User: The target is a DUF2203 domain-containing protein from Pseudobdellovibrionaceae.

Target sequence: MHSFVHIEDRKIFSLAEAQRILPIIQKITEKAQKETQVLVQQLELIQQVDAQRSKVLEIRIDEIMNQWRGQISRLGGIPQGVWVVDFDHGNGLYCWKYPEMNIYCEHGYQDGFTGRRYLKTPTA

Starting binder: MRRFLRRLFRWFRESLRYYFGDRDPDAADRYFAAIMNISDAKELFRLIKKFLLGDSDPEELIALIRSLLDD

Backbone model:
């Protein structure tokens, strides 16, 4: 734990820092979401008729989602809900959800996604 | 049903826990239980697609789950 933050050993971001890496976060997330979309469509078509193939598709979706979480974490983001990334800023979490174009929102450490509020003046 | 789509249900559960945070921790459990009780595959996949494709607001997803509980 950092001496001046109560959330574990996470990177602390300014808004400008979070916005600087956002294009990479967006690209990684879009790739994972599009791969997942294809697999979910296939799973829906076969799930009642091919249990073994359905299990393979489910495992692959799980792999993609775990790989996505790992990539986000290595960049210092906090992968939360599906395609949702938080960035710890020391007093709360900047919050980005695919496919938002920018970081528009934040929430408290314990508020979850439903506690999201818009930043009043998103400054770099 | 736990064996079937078990990995996707884990992602549902973790996302619901994040959505509600500490403000309403029991809500995540209630909505997850509702999802586990869906027997209609078309309805289940409608939720899976809204959830995994990320093009729905979480409030829209929660409203859909509520409507399934009321039916």
């Amino acid at each position: 734990m950092h001496s001046f933050v109560h959330i574990e050993d996470r990177k602390i971001f300014s808004l400008a820092e979070a916005q600087r890496i956002l294009p990479i976060i967006q690209k990684i997330t879009e790739k994972a979401q599009k791969e997942t979309q294809v697999l979910v469509q296939q799973l829906e078509l076969i799930q009642q008729v091919d249990a073994q193939r359905s299990k393979v598709l489910e495992i692959r979706i799980d792999e993609i989602m775990n790989q996505w979480r790992g990539q986000i974490s290595r960049l210092g983001g906090i992968p939360q809900g599906v395609w949702v990334v938080d960035f710890d800023h020391g007093n709360g979490l900047y919050c980005w959800k695919y496919p938002e174009m920018n970081i528009y929102c934040e929430h408290g450490y314990q508020d979850g996604f439903t506690g999201r509020r818009y930043l009043k003046t998103p400054t770099a | 049903m736990r064996r079937f789509l078990r990995r996707l249900f884990r992602w549902f559960r973790e996302s619901l826990r994040y959505y509600f945070g500490d403000r309403d921790p029991d809500a995540a459990d209630r909505y997850f239980a509702a999802i586990m009780n869906i027997s209609d595959a078309k309805e289940l996949f409608r939720l899976i697609k809204k959830f995994l494709l990320g093009d729905s607001d979480p409030e829209e997803l929660i409203a859909l789950i509520r409507s399934l509980l009321d039916d």

Reply: All structures and binding effects discussed here are computed predictions, not experimental findings.

User: Is the first candidate, L5Q with L53Y, likely to hurt the interaction?

Reply: No, predicted binding stays about the same. The binder's Gln5, in a loop, gains a backbone hydrogen bond to target Glu58, but its neighbour Arg6 loses one. On binder helix 3, Tyr53 keeps leucine's contacts with target Gln33 and Gln37 and also reaches Val40, to no evident benefit. The starting design remains the parent.

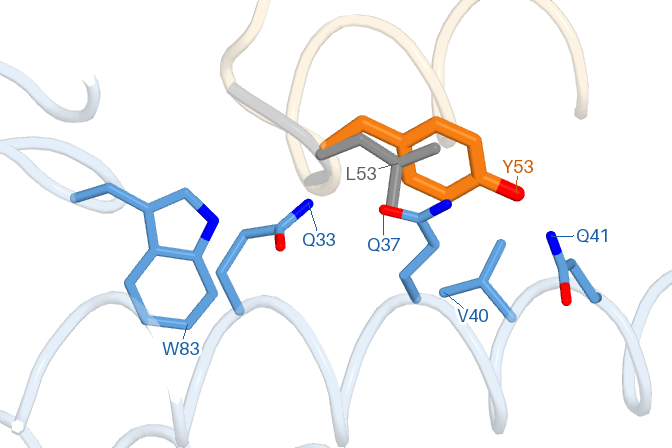
L53Y near target Gln33, Gln37 and Val40, with the old side chain gray, the new one orange and target residues blue. The close-ups each come from a single predicted structure, whose polar contacts are dashed; the discussion ignores those that don't recur across predictions.

User: Which direction does binding move with Y18F and S56N?

Reply: It stays flat in the prediction, so neither swap is kept. Without the hydroxyl, Phe18 on binder helix 1 loses the hydrogen bonds to target Asp86 and His107, but still lies against Gln80, Val84, His107 and Phe113. Binder position 56 only grazes target Lys97 either way.

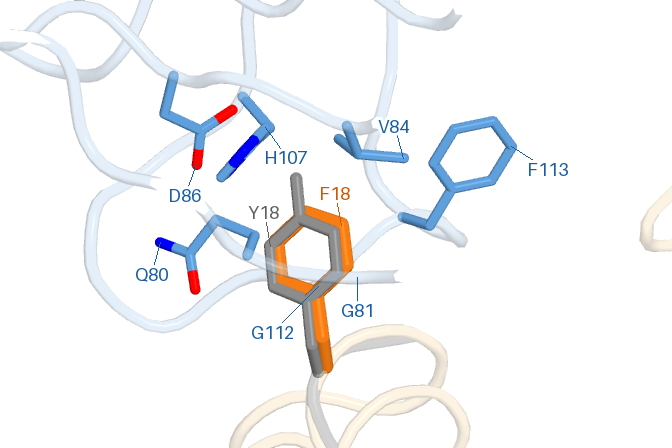
Y18F among target Gln80, Val84, Asp86, His107 and Phe113.

User: Would F20N with G54F be a step backward for this binder?

Reply: Yes, predicted binding worsens, and the parent stays. The binder's loop residue Gly54 has a backbone hydrogen bond to target Lys97, which Phe54 replaces with packing. Binder position 20 stays marginal to target Asp111 and Thr114. The loop may accommodate a ring poorly, but losing Phe20 could also be responsible.

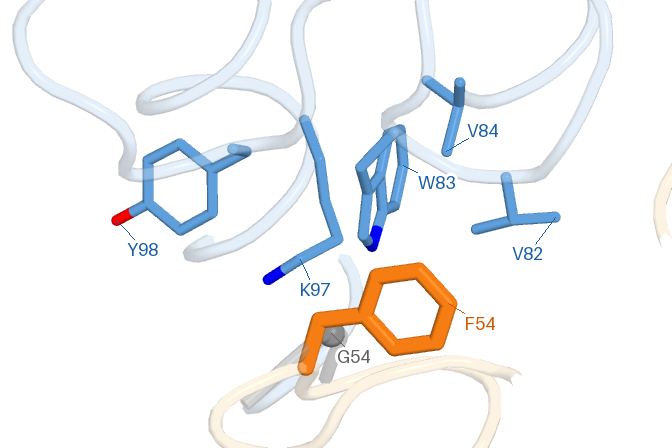
G54F near target Trp83, Lys97 and Tyr98.

User: Could you tell me whether F4Q with L52F is likely to hurt the interaction?

Reply: No, it is actually predicted to help, and this candidate becomes the parent. The binder's Gln4 hydrogen-bonds to target Gln47, where phenylalanine only rested against it. On helix 3, Phe52 keeps leucine's contacts with target Val40, Met65, Val82 and Trp83 and adds Thr36. The ring may fill this largely hydrophobic patch better, though neither swap can be credited alone.

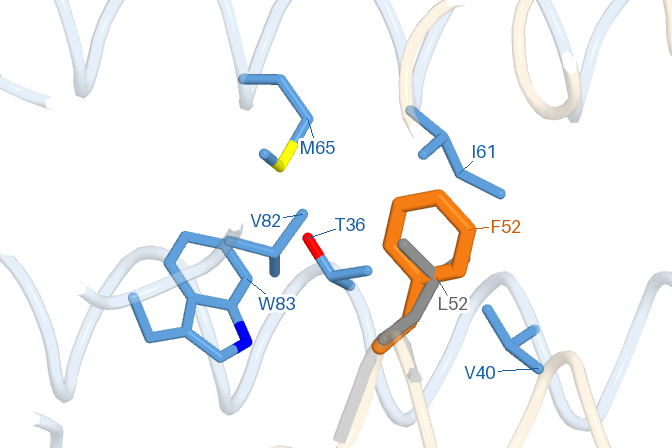
L52F among target Thr36, Val40, Met65, Val82 and Trp83.

User: Which way does binding move with F51L and L53E?

Reply: Upward, by prediction, so both swaps join the parent. The binder's Leu51 still meets target Val82, and Glu53 retains the backbone bond to target Gln33 and the packing against Gln37. Between them, Phe52 shifts from target Thr36 to Ile61. That more hydrophobic seat may help, but the contacts offer no firm explanation.

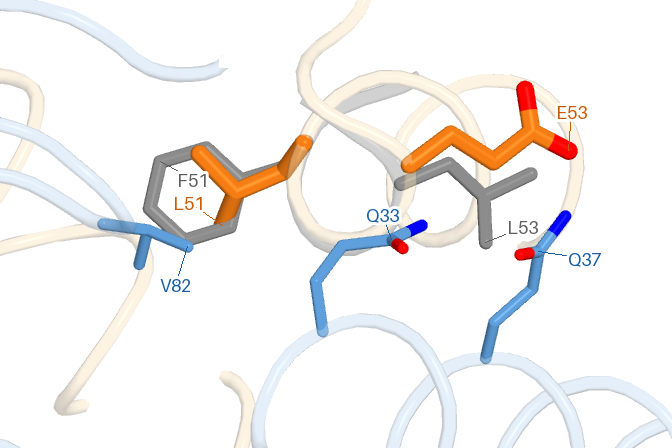
L53E and F51L beside target Gln33, Gln37 and Val82.

User: Would D22K with F45L be a step backward?

Reply: No, the prediction is more like standing still, and the parent holds. The binder's loop residue 22 keeps its backbone bond to target Gln110 despite the reversed charge. On helix 3, the smaller Leu45 retains target Leu43 and Gln47 but loses Glu44. Elsewhere, a hydrogen bond to target Asn66 appears while those to Gln33 and Lys97 go.

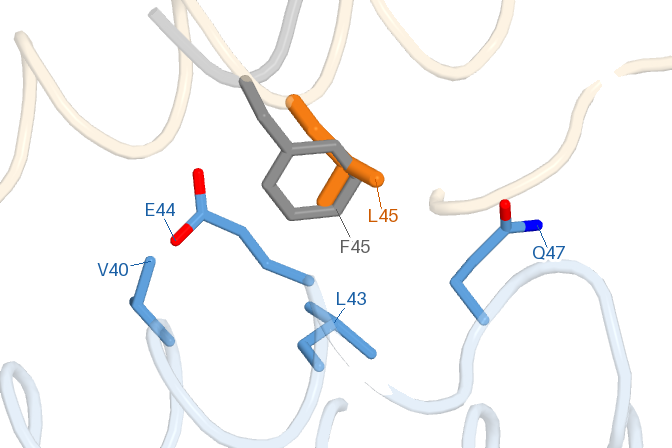
F45L facing target Leu43, Glu44 and Gln47.

User: Is R17Y with Y18D likely to hurt the interaction?

Reply: Yes, predicted binding is far worse, and the candidate is dropped. In the parent, Arg17 has no steady partner, while Tyr18 nestles among target Gln80, Val84, Asp86, His107 and Phe113. Aspartate would remove that ring and put a negative charge near Asp86. This is only a plausible cause, since the candidate cannot be placed reliably on the target and Tyr17 may contribute.

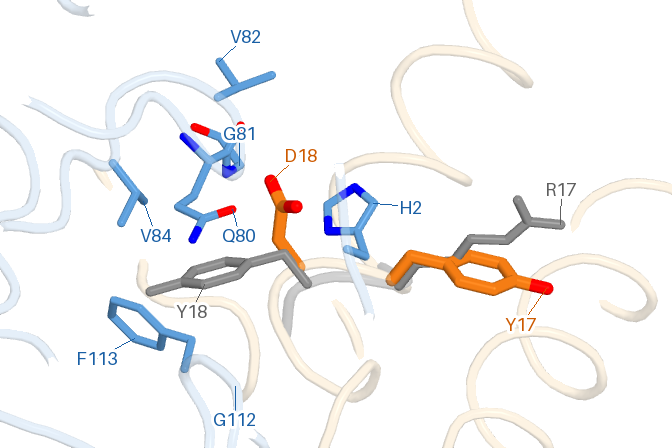
Y18D and R17Y laid onto the parent's pose, near target Gln80, Val84 and Phe113.

User: Where does binding go with F52Y and E53L?

Reply: Nowhere; it is predicted to stay flat, leaving the parent in place. The binder's Tyr52 keeps phenylalanine's contacts and adds target Thr36, while Leu53 adds target Val40. The patch appears to accept either aromatic ring.

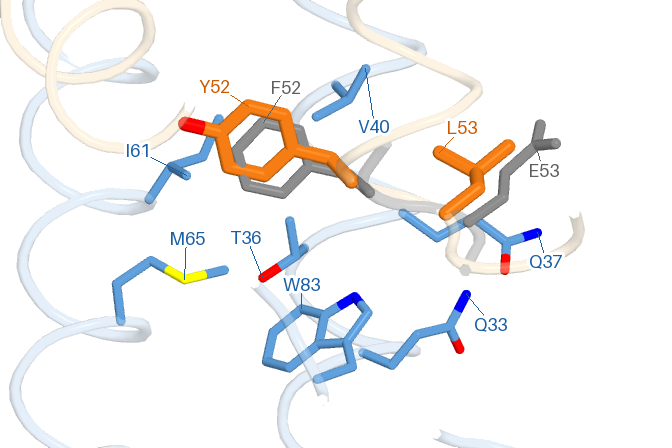
F52Y and E53L against target Thr36, Gln37, Val40, Ile61 and Met65.

User: Would D22P with F45H set the binder back?

Reply: No, modelled binding holds level, and neither is adopted. The binder's Pro22 has no amide hydrogen and loses the backbone bond to target Gln110, though it stays in contact. Its His45 preserves the packing against target Leu43, Glu44 and Gln47 and adds a hydrogen bond to Gln47. Gains and losses may cancel.

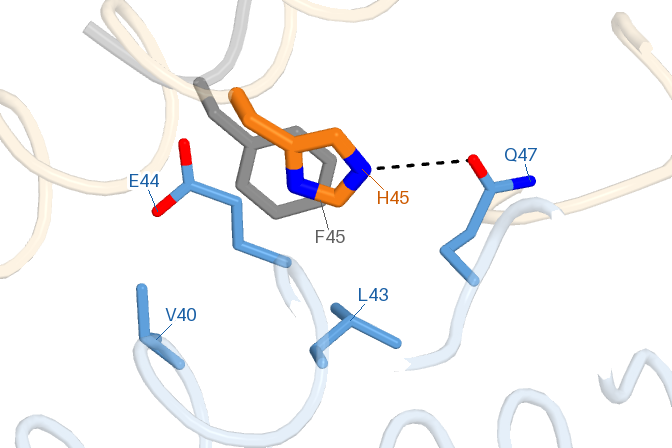
F45H beside target Leu43, Glu44 and Gln47.

User: Are E14D and E53Q likely to weaken the interaction?

Reply: No, it is expected to stay the same, as does the parent. Shortening binder residue 14 removes only a faint touch on target His2. The binder's Gln53 keeps the backbone bond to target Gln33 but leaves Gln37, suggesting that neither this packing nor the negative charge is essential.

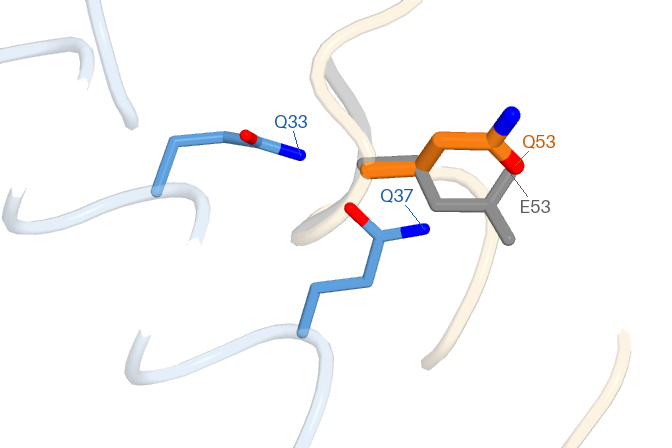
E53Q near target Gln33 and Gln37.

User: Which direction does binding take with R6I and R23E?

Reply: Neither up nor down in the prediction, so the parent continues. Binder position 6 bonds to target Glu58 through its backbone, which isoleucine can also do. In the binder's loop, Glu23 gives up arginine's salt bridge with target Asp111 and merely brushes Gln110. That bridge may be worth little, as is common near water.

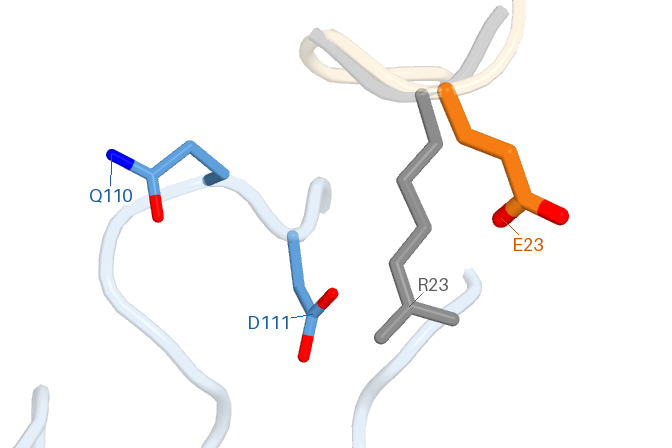
R23E near target Gln110 and Asp111.

User: Would Y19I with D55N be a step backward?

Reply: No, it amounts to a predicted standstill and is not carried forward. On binder helix 1, Ile19 loses the ring's packing against target Phe113 but preserves the backbone bonds to Phe113 and Thr114. The binder's Asn55, like the aspartate, only skims the target around Lys97 and Pro99.

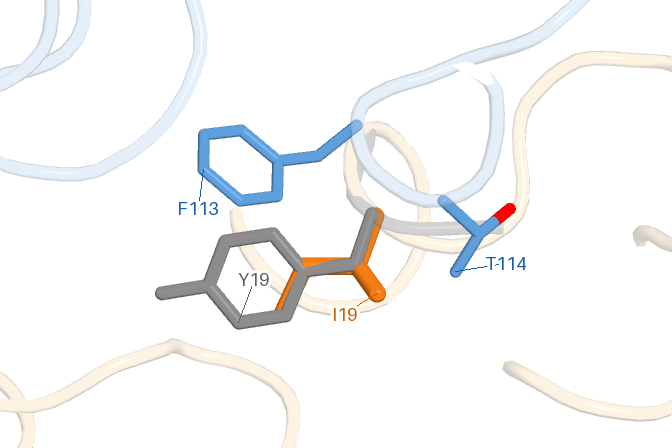
Y19I beside target Phe113 and Thr114.

User: Is Y19N with L51M likely to hurt?

Reply: Yes, it is predicted to weaken binding, so the parent stays. The binder's Asn19 keeps the same backbone bonds as Ile19, and Met51 still meets target Val82. Elsewhere, binder Glu53 loses target Gln33 and Gln37, and binder Trp11 loses target Asn66, although Phe52 picks up target Gln33 and Thr36. Small, polar asparagine may suit helix 1 less than tyrosine or isoleucine, but methionine's part cannot be separated.

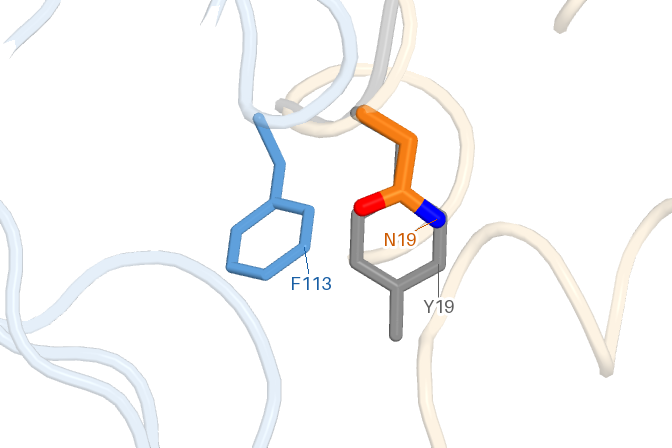
Y19N beside target Phe113.

User: How does binding move with Y18I and S56Y?

Reply: It stays flat as modelled, and the parent is unchanged. The binder's Ile18 retains only the packing against target Gln80 and the backbone bond to Phe113. Meanwhile its loop residue Tyr56 gains packing and a backbone bond with target Lys97. That may compensate, or position 18 may simply tolerate another hydrophobic side chain.

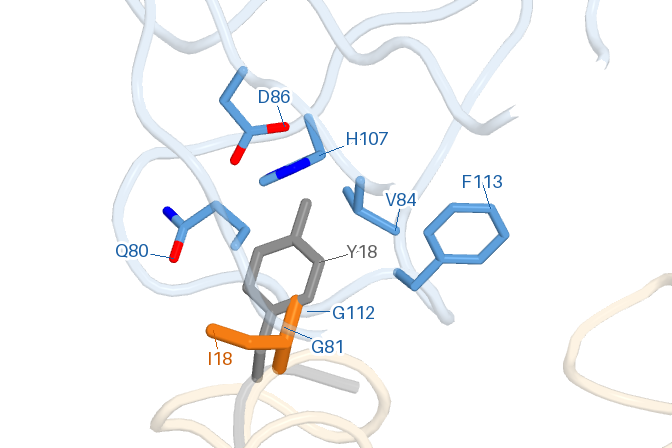
Y18I among target Gln80, Asp86, His107 and Phe113.

User: Would Q4I with F45M lose ground?

Reply: No, predicted binding stands still, and neither swap is kept. The binder's Ile4 cannot make glutamine's hydrogen bond to target Gln47, and Met45 also lets go of Gln47 while holding target Leu43 and Glu44. These Gln47 contacts therefore look dispensable.

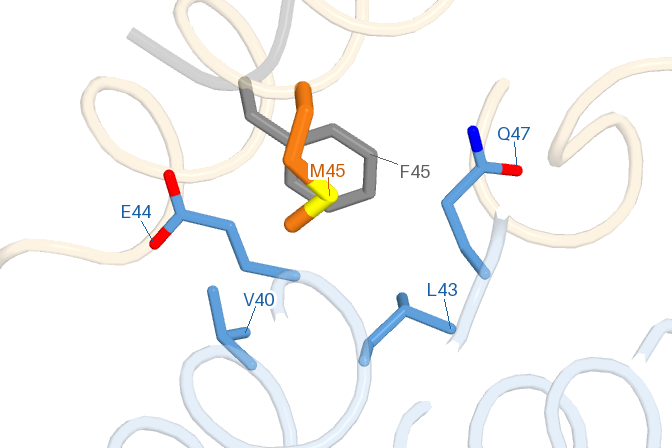
F45M facing target Leu43, Glu44 and Gln47.

User: Could R17M with R23Y hurt the interaction?

Reply: Probably not; computed binding is about the same, and the parent remains. The binder's Met17, like arginine, finds no lasting partner. Its Tyr23 trades the salt bridge with target Asp111 for packing and a hydrogen bond with Gln110, again suggesting that the bridge is optional.

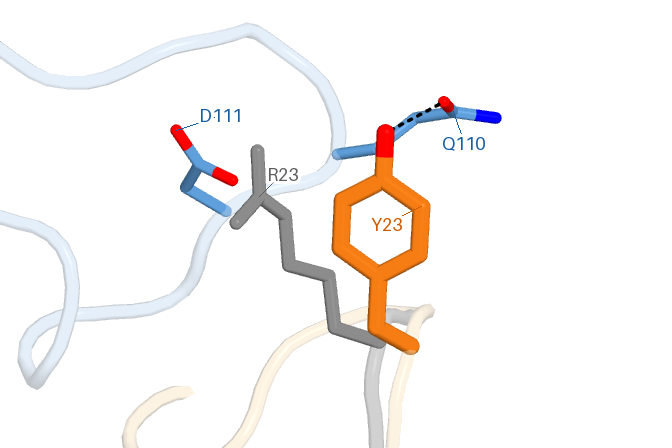
R23Y near target Gln110 and Asp111.

User: Which direction does binding move with L8Y and D22N?

Reply: Downward, in the prediction, so both are discarded. On binder helix 1, Leu8 touches target Ile61, and Tyr8 extends to Leu43 and Glu58 as well. However, binder Arg6 and Arg7 lose their backbone bonds to Glu58, and binder Leu5 leaves Leu43. Asn22 keeps its hold on target Gln110 and adds a hydrogen bond. Since position 22 tolerates lysine and proline, the likelier cause is the bulky ring displacing the start of the helix.

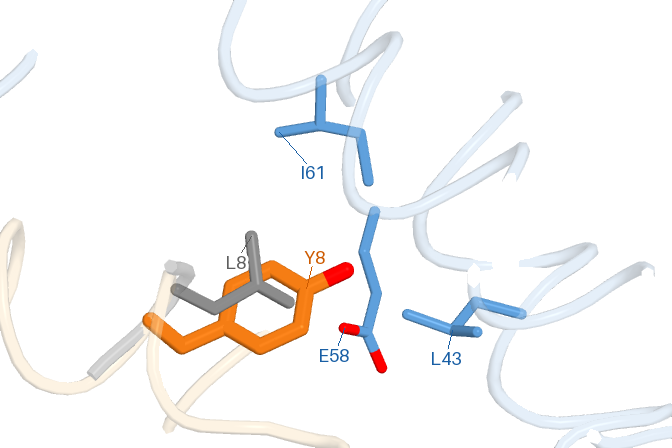
L8Y against target Leu43, Glu58 and Ile61.

User: Would L5I with E53Y be a step backward?

Reply: No, more like a predicted draw, which leaves the parent in place. The binder's Ile5 loses leucine's snug fit against target Leu43 and Gln47, while Tyr53 adds target Val40. As before, reaching Val40 from position 53 brings no evident reward.

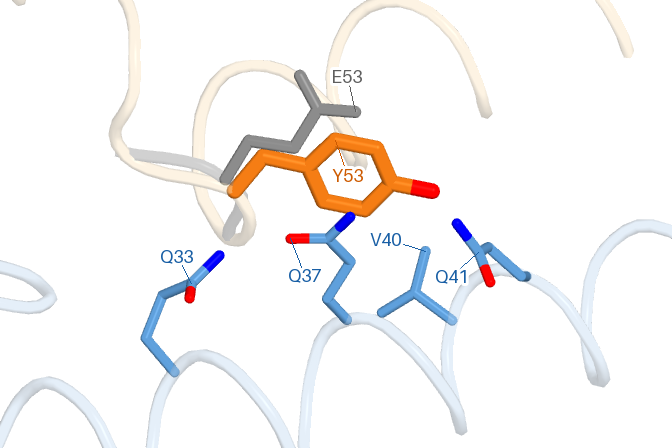
E53Y near target Gln33, Gln37 and Val40.

User: Is K49Q with G54P likely to hurt the interaction?

Reply: No, it is expected to stay about the same, and the parent stands. On binder helix 3, Gln49 replaces the salt bridge to target Glu44 with a hydrogen bond. Pro54 loses the backbone bond to target Lys97 and settles against Gln33 and Tyr98. Losing that bond alone thus seems insufficient to explain the earlier G54F candidate.

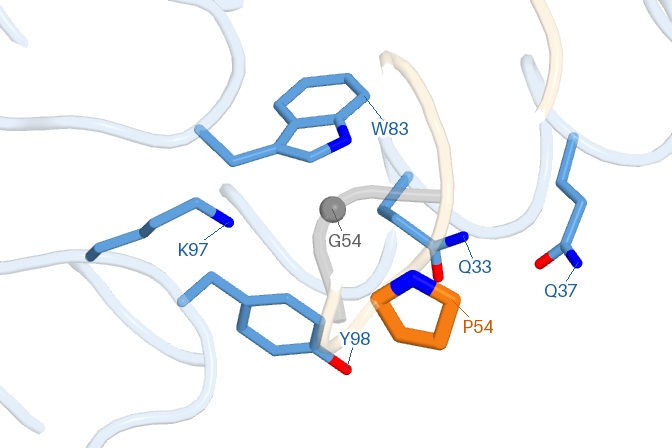
G54P near target Gln33, Lys97 and Tyr98.

User: Which design comes out best overall?

Reply: The parent carrying F4Q, F51L, L52F and L53E. It is predicted to bind better than the start, and its interface is modelled with confidence.

Final binder: MRRQLRRLFRWFRESLRYYFGDRDPDAADRYFAAIMNISDAKELFRLIKKLFEGDSDPEELIALIRSLLDD

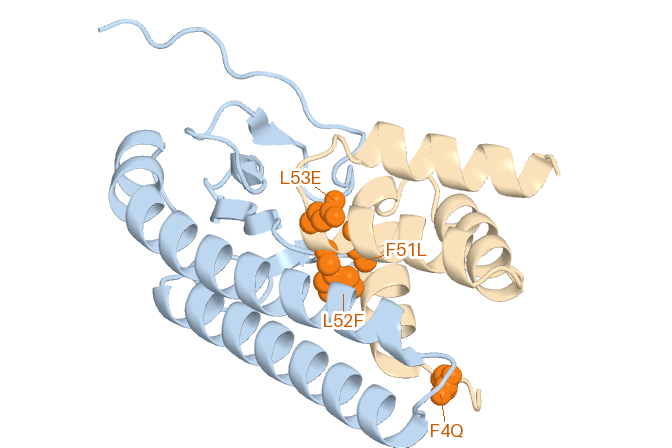
The whole final complex, with the target pale blue, the binder pale orange and side chains that differ from the start as orange spheres.

User: What does this target want from a binder?

Reply: The predictions favor an aromatic ring at binder position 52, against target Val40, Ile61, Met65 and Val82, with Leu51 and Glu53 beside it and Gln4 near the binder's start. These arrive in pairs, so individual credit is uncertain, and positions 4 and 53 accept alternatives.

On binder helix 1, they favor tyrosine or another hydrophobic residue at 18 and 19, with backbone bonds to target Phe113 and Thr114. Leucine at 8 fits alongside the backbone bonds to target Glu58. The binder's Trp11 lies across target Met65, Asn66 and Arg69, but no swap tests it. Binder positions 22, 23, 45 and 49 look permissive.

The predictions argue most strongly against Y18D with R17Y, and also against the pairs that place asparagine at 19 or a bulky ring at 8 or 54. Added contacts alone do not reliably improve predicted binding.